The target is a DUF5405 domain-containing protein from Paenibacillus.

Target sequence: MKVQVENNFYIESDSFQFILKEYTGNMTKEGVPTFKTHGYFPNVSGALEKFLTLKIKESTATSLRELIAEVKGIREYIREQVDF

Starting antibody Fv, numbered sequentially along each chain: VH: QVQLQESGPGLVKPSETLSLTCTVSGGSISSDDYAWGWIRQPPGKGLEWIGSINKDGYPMYNPSLKSRVTISVDTSKNQFSLKMNSMTAADTAVYYCARQDYNEAQSEDETSGMYFDYWGQGTLVTVSS VL: QSALTQPPSVSGAPGQRVAISCTGSSADSGKLDSVHWYQQLPRTAPKLLIYGNSKRASGVPDRFSGSQSGTSASLVITGLQPEDEADYFCQSVDKKLKAYVFGTGTKVTVL

In silico complex, binder last:
């Protein structure tokens, strides 16, 4: 499984373990895309919670109202990517 | 180089709780790059994965043991721990802690997966009757 | 509980080739997940030998090689040495059990 969350962030799974990856846009000498790992999770919700946490930490919001709007926007985007 | 060391009592009474700690040195448990696992081996027998945890405190458990296992992490001490309730003689084993790393598939013919790259020395836990 | 199946023992003279198979029921109709191999010398902890089917861990001699072909994986030791006498375990994931699983173990005896 490989699912784009937003921009260069992906949730990937090869079995039952989920990985939040942030692709750097760079390549190795062999032409393999490089990425930063943001943790291993037992389910998608854990990986999404980590993603939300990362976006909150990097937020440029200058008010609580603005921050809440960003959080709601991210949650709505994620909901639209999941069928139910 | 990363080193892992198990610590805890070597003797546990039946029905009581096992409590083990793994101390990591030469590396940081706060890294998102790795997961941290517990594996056991009854004397003269094979290996059984108990569970794993990441630095953010998200555990994964072997479903056969899940009802009586708790794994936790303390990043300030660079440690992770195992608690296993209701111990019986069948739980007598060497208990290992280990670091897990991820292998990224490089072609359509490969699959990605976690493996255990560094192991502690192991600690024998005997459940005496 | 499904474990990965390995032969209980294999043996060979110094310099010979031995192979250890690793098979699992969860791979009946599809590719086996990544297989990793561990060497356990007597009274010691397991040590990573092969990961990602065929990649050697740091410091592992070229005489150790791994491969995977769908429902089975193999560890091959060429030029068998006395110090290779150990137990060998494969490891993969069982998606049905939702667990990391180890093989039943193979004792390699050097004659």
């Amino acid at each position: 499984m490989k699912v784009q969350v937003e921009n260069n962030f992906y949730i990937e799974s090869d079995s039952f373990q989920f990985i939040l990856k942030e692709y750097t846009g760079n390549m190795t000498k062999e032409g393999v895309p490089t990425f930063k790992t943001h943790g291993y999770f037992p389910n998608v919700s854990g990986a999404l919670e980590k993603f939300l946490t990362l976006k909150i930490k990097e937020s440029t919001a200058t008010s609580l109202r603005e921050l809440i709007a960003e959080v709601k926007g991210i949650r709505e985007y994620i909901r639209e990517q999941v069928d139910f | 180089q990363v080193q892992l060391q198990e610590s805890g009592p070597g003797l546990v009474k039946p029905s009581e709780t096992l409590s083990l700690t793994c101390t990591v040195s030469g590396g940081s448990i706060s890294s998102d790059d790795y997961a941290w696992g517990w594996i056991r081996q009854p004397p003269g027998k094979g290996l059984e994965w108990i569970g794993s945890i990441n630095k953010d405190g998200y555990p994964m458990y072997n479903p056969s043991l899940k009802s009586r296992v708790t794994i936790s992490v303390d990043t300030s001490k660079n440690q992770f721990s195992l608690k296993m309730n209701s111990m019986t003689a069948a739980d007598t084993a060497v208990y290992y802690c280990a670091r897990q790393d991820y292998n990224e598939a490089q072609s359509e013919d490969e699959t990605s997966g976690m493996y255990f790259d560094y192991w502690g020395q192991g600690t024998l836990v005997t459940v005496s009757s | 509980q499904s474990a990965l199946t390995q032969p209980p023992s294999v043996s060979g003279a110094p310099g010979q080739r031995v192979a250890i198979s690793c098979t699992g029921s969860s791979a009946d109709s599809g590719k086996l997940d990544s297989v990793h191999w561990y060497q356990q010398l007597p009274r010691t902890a397991p040590k990573l030998l092969i990961y990602g089917n065929s990649k050697r861990a740091s410091g592992v001699p070229d005489r150790f090689s791994g491969s995977q072909s769908g429902t089975s994986a193999s560890l091959v030791i060429t030029g068998l040495q006395p110090e290779d006498e150990a137990d060998y375990f494969c490891q993969s994931v069982d998606k049905k059990l939702k667990a990391y699983v180890f093989g039943t173990g193979t004792k390699v005896t050097v004659l």

All structures and shifts in binding described here are predictions, not measurements.

## Variant 1: heavy-chain Tyr34

Heavy-chain Tyr34, in CDR-H1, only grazes target Tyr40. What happens on changing Tyr34 to Leu?

Result: Computed binding goes down, and the complex cannot be modelled reliably. So faint a contact hardly explains this, though the ring may help shape its own loop. The starting design remains the parent, the design on which the next change is made.

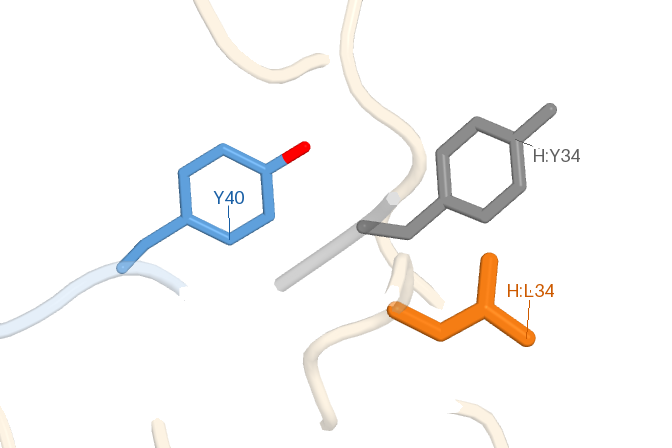
Heavy-chain Tyr34 to Leu near target Tyr40, with the old side chain gray, the new one orange and the target blue. The close-ups each come from a single predicted structure, whose polar contacts are dashed; the text counts only contacts that most of the models share.

## Variant 2: light-chain Tyr100

In CDR-L3, light-chain Tyr100 rests against target Phe16 and hydrogen-bonds to target Gln17. How does a smaller ring fare, with Tyr100 to His?

Result: The modelled interface improves greatly, and this variant becomes the parent. His100 keeps both contacts, while heavy-chain Gln106 gains a hydrogen bond to target Thr28 and packing against Thr28 and Glu30. The local contacts do not explain the gain, but the smaller ring may let the antibody settle more favorably.

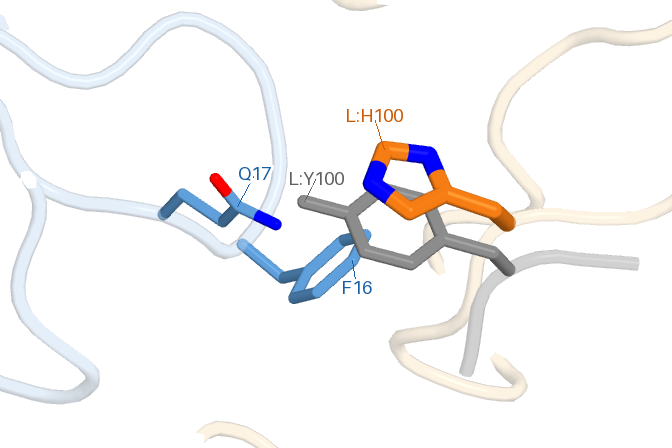
Light-chain Tyr100 to His beside target Phe16 and Gln17.

## Variant 3: heavy-chain Ala35

Heavy-chain Ala35, in CDR-H1, just reaches target Tyr40. What does lengthening it, Ala35 to Leu, do?

Result: Computed binding stays about the same, and the parent is kept. Leu35 does pack against target Tyr40, but that extra contact seems to be worth little by itself.

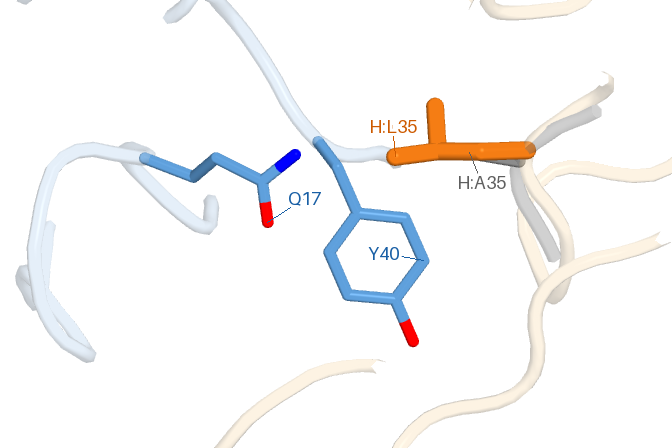
Heavy-chain Ala35 to Leu with target Gln17 and Tyr40.

## Variant 4: CDR-H2, CDR-H3 and CDR-L3

Heavy-chain Asn54 hydrogen-bonds to the backbone of target Tyr40, heavy-chain Ser112 has no lasting target contact, and light-chain Val93 lies against target Phe16. What follows from Asn54 to Lys, Ser112 to Arg and Val93 to Thr together?

Result: Computed binding goes down sharply, with no dependable placement of the antibody. Lysine probably cannot reproduce the short asparagine's backbone bond, although any of the three changes could be responsible.

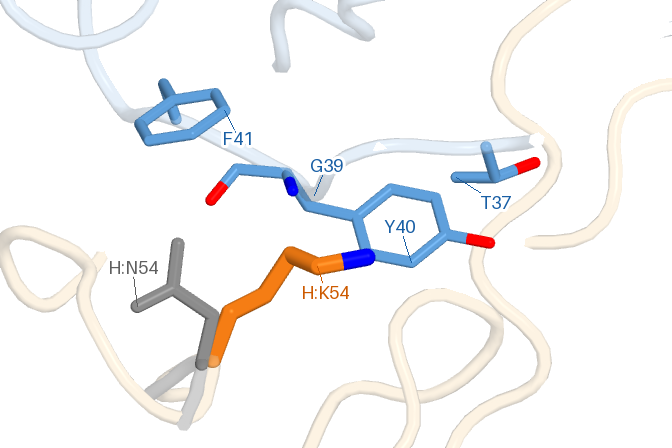
Heavy-chain Asn54 to Lys, overlaid on the parent's pose, near target Thr37, Gly39, Tyr40 and Phe41.

## Variant 5: light-chain Ser34

Light-chain Ser34, in CDR-L1, makes no consistent contact with the target. Does Ser34 to Pro matter?

Result: The modelled interface deteriorates badly. Proline makes no stable contact either, and heavy-chain Gln106 loses its hold on target Thr28 and Glu30. Proline restricts the backbone and removes an amide hydrogen, so it may disturb how neighboring loops sit.

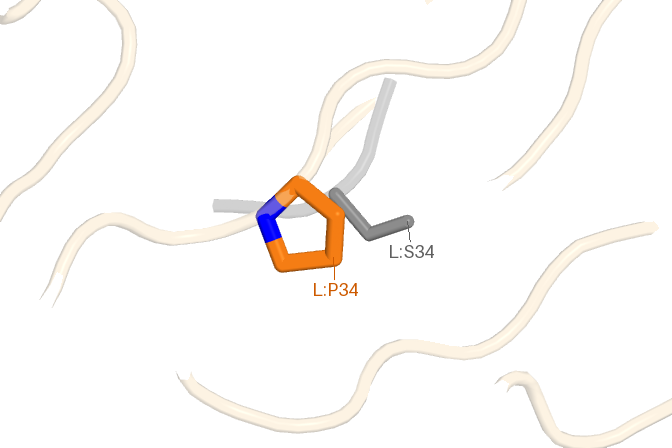
Light-chain Ser34 to Pro, with no target residue near enough to draw.

## Variant 6: CDR-H2 and CDR-H3

Heavy-chain Tyr58 covers target Phe41, Pro42 and Gly46 and hydrogen-bonds to Glu49. Heavy-chain Ala105 brushes target Val32, and heavy-chain Gly113 has no regular partner. How do Tyr58 to Val, Ala105 to Ile and Gly113 to Gln fare?

Result: Computed binding goes down steeply, and the antibody shifts. Val58 retains only target Pro42, Ile105 meets target Lys36, and Gln113 grazes target Tyr40. Heavy-chain Gln106 gains bonds to target Phe35 and Thr37, but contacts elsewhere with target His38, Tyr40 and Phe16 are lost. Removing the broad tyrosine ring is a plausible cause, though it is not tested alone.

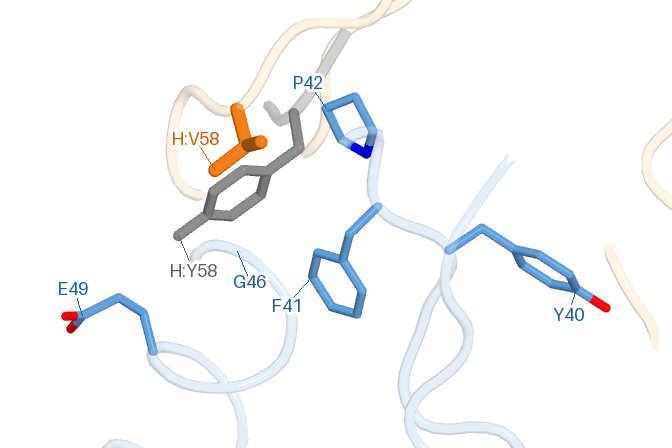
Heavy-chain Tyr58 to Val among target Tyr40, Phe41, Pro42, Gly46 and Glu49.

## Variant 7: CDR-H1 and CDR-H3

Heavy-chain Tyr34 skims target Tyr40. Heavy-chain Tyr102 packs against target Ile19, Phe35 and Tyr40 and hydrogen-bonds to Lys21, while heavy-chain Glu104 touches target Phe35 and forms a salt bridge with Lys21. What comes of Tyr34 to Pro, Tyr102 to Ile and Glu104 to Arg?

Result: The modelled interface deteriorates severely, leaving no trustworthy arrangement. Placing a positive charge by target Lys21 and removing two aromatic rings could each contribute.

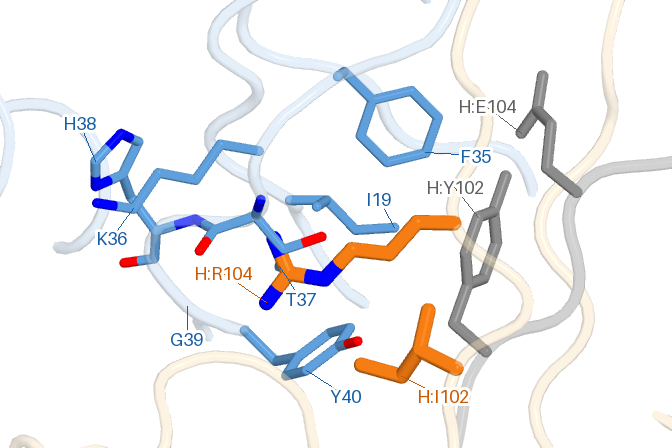
Heavy-chain Tyr102 to Ile and Glu104 to Arg, overlaid on the parent's pose, near target Ile19 and Phe35 through Tyr40.

## Variant 8: heavy-chain Met60

In CDR-H2, heavy-chain Met60 nestles among target Gln17, Tyr40, Phe41 and Pro42. What is the effect of Met60 to Gln, similar in length but polar?

Result: Computed binding goes down a long way, and no reliable complex emerges. In this parent, methionine's nonpolar packing appears hard to give up.

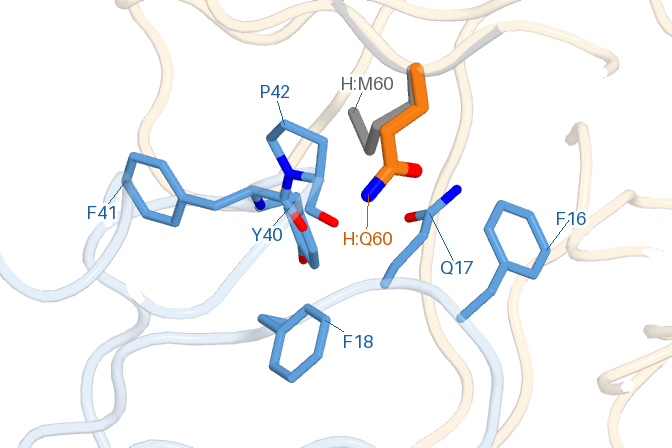
Heavy-chain Met60 to Gln, overlaid on the parent's pose, with target Phe16 through Phe18 and Tyr40 through Pro42.

## Variant 9: CDR-H1 and CDR-H2

Heavy-chain Ala35 lightly touches target Tyr40, heavy-chain Lys55 sits near the like-charged target Lys50, and heavy-chain Met60 packs between target Gln17 and Tyr40 through Pro42. What if Ala35 to Leu, Lys55 to Ser and Met60 to Gln are combined?

Result: Computed binding goes up, and all three changes pass into the new parent. Leu35 packs against target Tyr40, Ser55 has no persistent contact, and Gln60 hydrogen-bonds to target Gln17 while keeping Pro42. Light-chain Asp33 gains a bond to target Ser15. Meanwhile, heavy-chain Gln106 leaves target Thr28, heavy-chain Tyr102 leaves target Phe35, and heavy-chain Glu104 nears target Glu12.

Alone, Leu35 is neutral and Gln60 very unfavorable, so context matters. Ser55 may relieve charge repulsion, and Leu35 may replace packing that methionine supplied, but neither idea is tested separately.

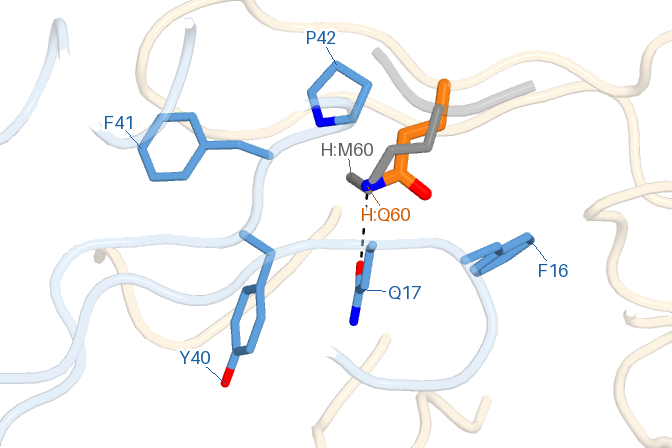
Heavy-chain Met60 to Gln with target Phe16, Gln17, Tyr40, Phe41 and Pro42.

## Variant 10: across the heavy-chain loops

Heavy-chain Asp33 bonds through its backbone to target Tyr40, whose own backbone bonds to heavy-chain Asn54. Heavy-chain Glu104 pairs with target Lys21 but lies near Glu12. Where do Asp33 to Asn, Asn54 to Tyr and Glu104 to Leu lead?

Result: The modelled interface deteriorates greatly, and the antibody's position becomes uncertain. Tyrosine may be too bulky for the asparagine's site, and leucine gives up a salt bridge along with the repulsion. Their shares cannot be separated.

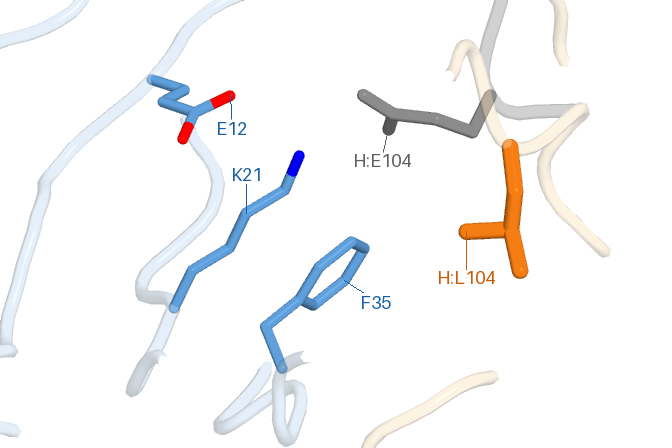
Heavy-chain Glu104 to Leu, overlaid on the parent's pose, by target Glu12, Lys21 and Phe35.

## Variant 11: an amide, a serine and a lysine

Heavy-chain Asn54 bonds to the target's Tyr40 backbone, heavy-chain Ser112 brushes target Asp14, and light-chain Lys98 leans on target Phe16. What do Asn54 to Gln, Ser112 to Gly and Lys98 to Glu bring?

Result: Computed binding goes down heavily, without a credible model of the complex. Even glutamine's extra carbon may misplace the amide. Every replacement of Asn54 fares poorly, though always alongside other changes.

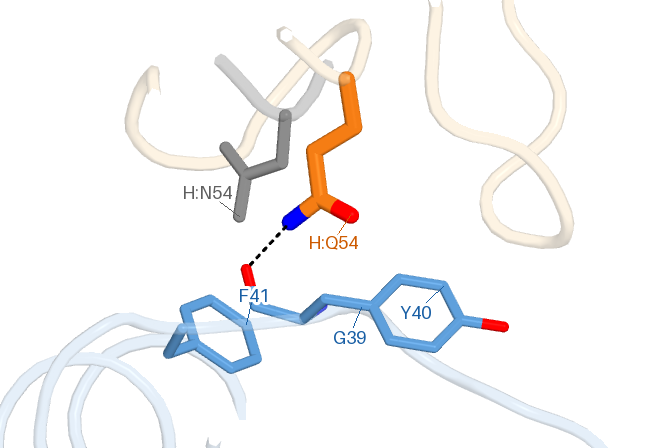
Heavy-chain Asn54 to Gln next to target Gly39, Tyr40 and Phe41.

## Variant 12: within CDR-L3

Light-chain Lys95 rests on target Ser15, while light-chain Ala99 grazes target Phe16 and light-chain His100 packs against it. How does the design respond to Lys95 to Met, Ala99 to Arg and His100 to Gln?

Result: The modelled interface deteriorates. Met95 and Gln100 keep the same partners, and Arg99 finds no stable one. The contacts explain little, though a ring at light-chain position 100 may suit target Phe16 better than a flexible amide.

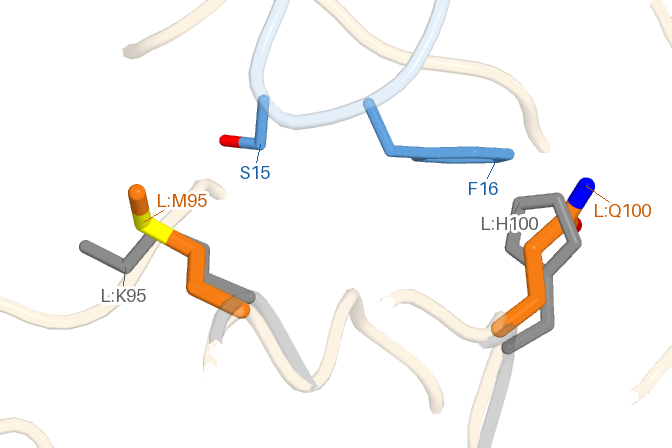
Light-chain Lys95 to Met and His100 to Gln with target Ser15 and Phe16.

## Variant 13: CDR-H1 and CDR-L3

Heavy-chain Asp32 touches target His38 and Gly39 and forms a salt bridge with Lys50. The backbone of heavy-chain Asp33 bonds to target Tyr40, and light-chain His100 meets target Phe16. What happens with Asp32 to Glu, Asp33 to Gly and His100 to Tyr?

Result: Computed binding goes down markedly, and the antibody sits differently. Glu32 keeps only the salt bridge, Gly33 loses the backbone bond, and Tyr100 packs against target Phe16 and Gln17, bonding to the latter. A loosened CDR-H1 may add to the cost of undoing the earlier histidine change.

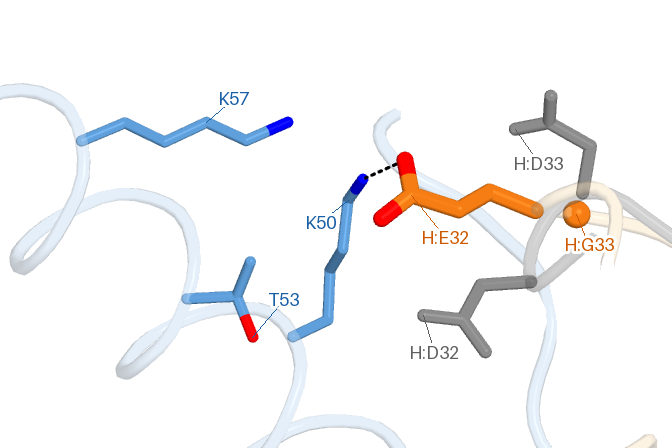
Heavy-chain Asp32 to Glu and Asp33 to Gly, with the parent overlaid on the new pose, near target Lys50, Thr53 and Lys57.

## Variant 14: heavy-chain Tyr102

In CDR-H3, heavy-chain Tyr102 lies across target Asp14, Ile19 and Tyr40. What does removing its side chain, Tyr102 to Gly, do?

Result: Computed binding goes down. Gly102 scarcely reaches target Tyr40, and heavy-chain Glu104 loses its salt bridge to target Lys21. Heavy-chain Gln106 and Ser107 find target Phe35 and Thr34, which apparently does not make up for the ring.

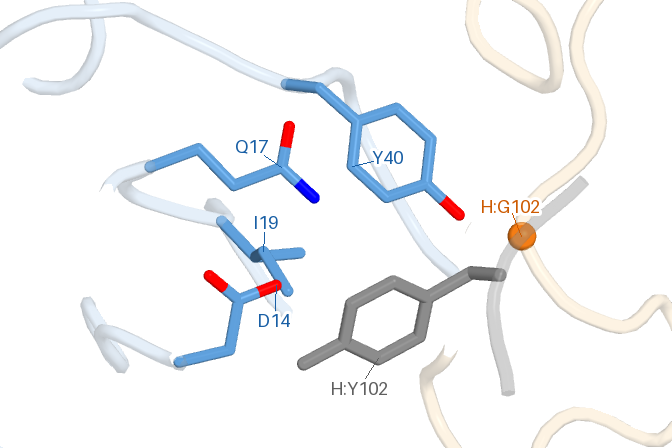
Heavy-chain Tyr102 to Gly with target Asp14, Gln17, Ile19 and Tyr40.

## Variant 15: two acids and a glutamine

Heavy-chain Asp32 contacts target His38, Gly39 and Lys50. Heavy-chain Gln60 bonds to target Gln17 and touches Pro42, and heavy-chain Glu104 pairs with target Lys21 near Glu12. How do Asp32 to Glu, Gln60 to Trp and Glu104 to Gly turn out?

Result: The modelled interface deteriorates sharply. Trp60 packs widely over target Phe16, Gln17 and Tyr40 through Pro42, and bonds to the Phe16 backbone. However, Glu32 retains only its salt bridge and Gly104 has no lasting contact. CDR-H3 gains partners elsewhere, but heavy-chain Met114 leaves target Tyr40 and light-chain Asp33 leaves target Ser15. The lost contacts may matter more than the added ones.

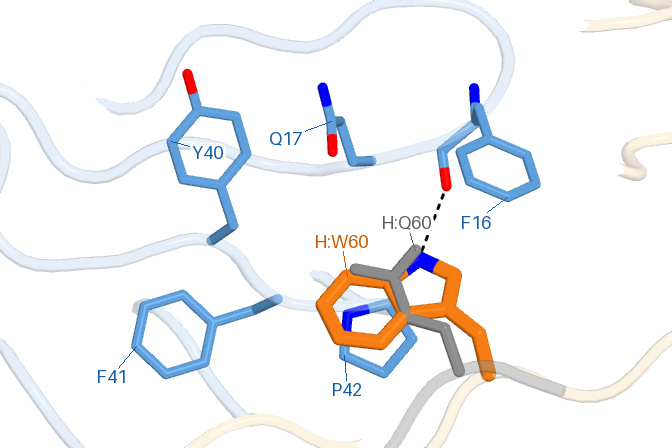
Heavy-chain Gln60 to Trp among target Phe16, Gln17, Tyr40, Phe41 and Pro42.

## Variant 16: heavy-chain Leu35

Heavy-chain Leu35 sits against target Tyr40. How does an aromatic side chain compare, with Leu35 to Tyr?

Result: Computed binding goes down by a wide margin. Tyr35 packs against target Tyr40 and bonds to its backbone, but heavy-chain Asp32 and Asp56 lose their packing with target Gly39 and Lys50, respectively. The larger ring may push its neighbors out of place.

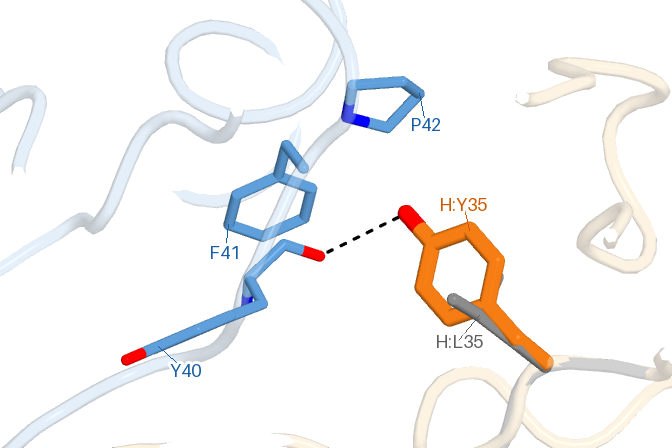
Heavy-chain Leu35 to Tyr, with the parent overlaid on the new pose, beside target Tyr40, Phe41 and Pro42.

## Variant 17: two tyrosines and a valine

Heavy-chain Tyr58 contacts target Phe41, Pro42, Gly46 and Glu49, heavy-chain Tyr102 covers target Asp14, Ile19 and Tyr40, and light-chain Val93 skims target Ser15. What follows from Tyr58 to Ser, Tyr102 to Glu and Val93 to Glu?

Result: The modelled interface deteriorates drastically, and no convincing placement is found. Losing two rings probably strips away much packing, and Glu102 may also repel target Asp14.

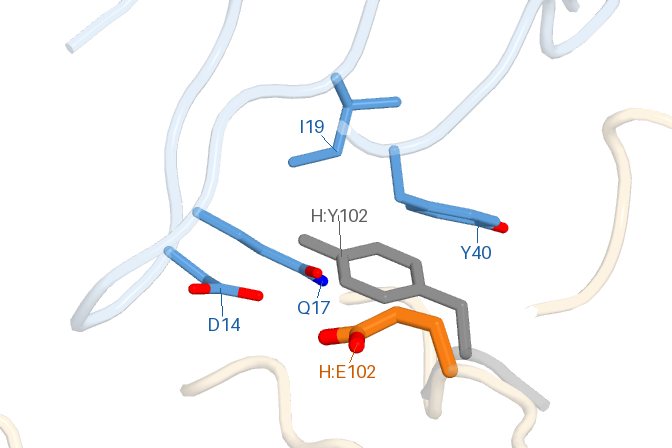
Heavy-chain Tyr102 to Glu, overlaid on the parent's pose, near target Asp14, Gln17, Ile19 and Tyr40.

## What the predictions favor

The best design is variant 9, carrying light-chain Tyr100 to His and heavy-chain Ala35 to Leu, Lys55 to Ser and Met60 to Gln. Its computed binding is far above the starting design's, and its interface is predicted with moderate confidence.

Final sequence: VH: QVQLQESGPGLVKPSETLSLTCTVSGGSISSDDYLWGWIRQPPGKGLEWIGSINSDGYPQYNPSLKSRVTISVDTSKNQFSLKMNSMTAADTAVYYCARQDYNEAQSEDETSGMYFDYWGQGTLVTVSS VL: QSALTQPPSVSGAPGQRVAISCTGSSADSGKLDSVHWYQQLPRTAPKLLIYGNSKRASGVPDRFSGSQSGTSASLVITGLQPEDEADYFCQSVDKKLKAHVFGTGTKVTVL

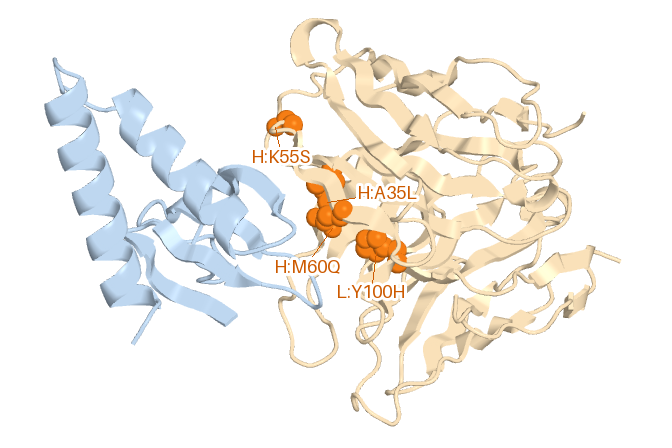
The final complex, with the target pale blue, the antibody pale orange and side chains that differ from the start as orange spheres.

The predictions favor a binder that surrounds target Tyr40 through Pro42. On the heavy chain, that means aromatic rings at 58 and 102, a short amide at 54 for the target's backbone, and the backbone bond from Asp33. Of these, only Tyr102 is tested alone. Heavy-chain position 35 accepts alanine or leucine, and Gln60 is favored over methionine only in combination with Leu35 and Ser55.

Around this core, the favored design meets target lysines with acids: heavy-chain Asp32 and Asp56 face Lys50, with a neutral residue at 55, and heavy-chain Glu104 faces Lys21. Against target Phe16, histidine at light-chain position 100 gives the clearest single predicted gain.

The models argue against proline at light-chain position 34, tyrosine at heavy-chain position 35, and replacing heavy-chain Tyr34 or the contact tyrosines. They also disfavor variants that gain new contacts through bulk while giving up established ones.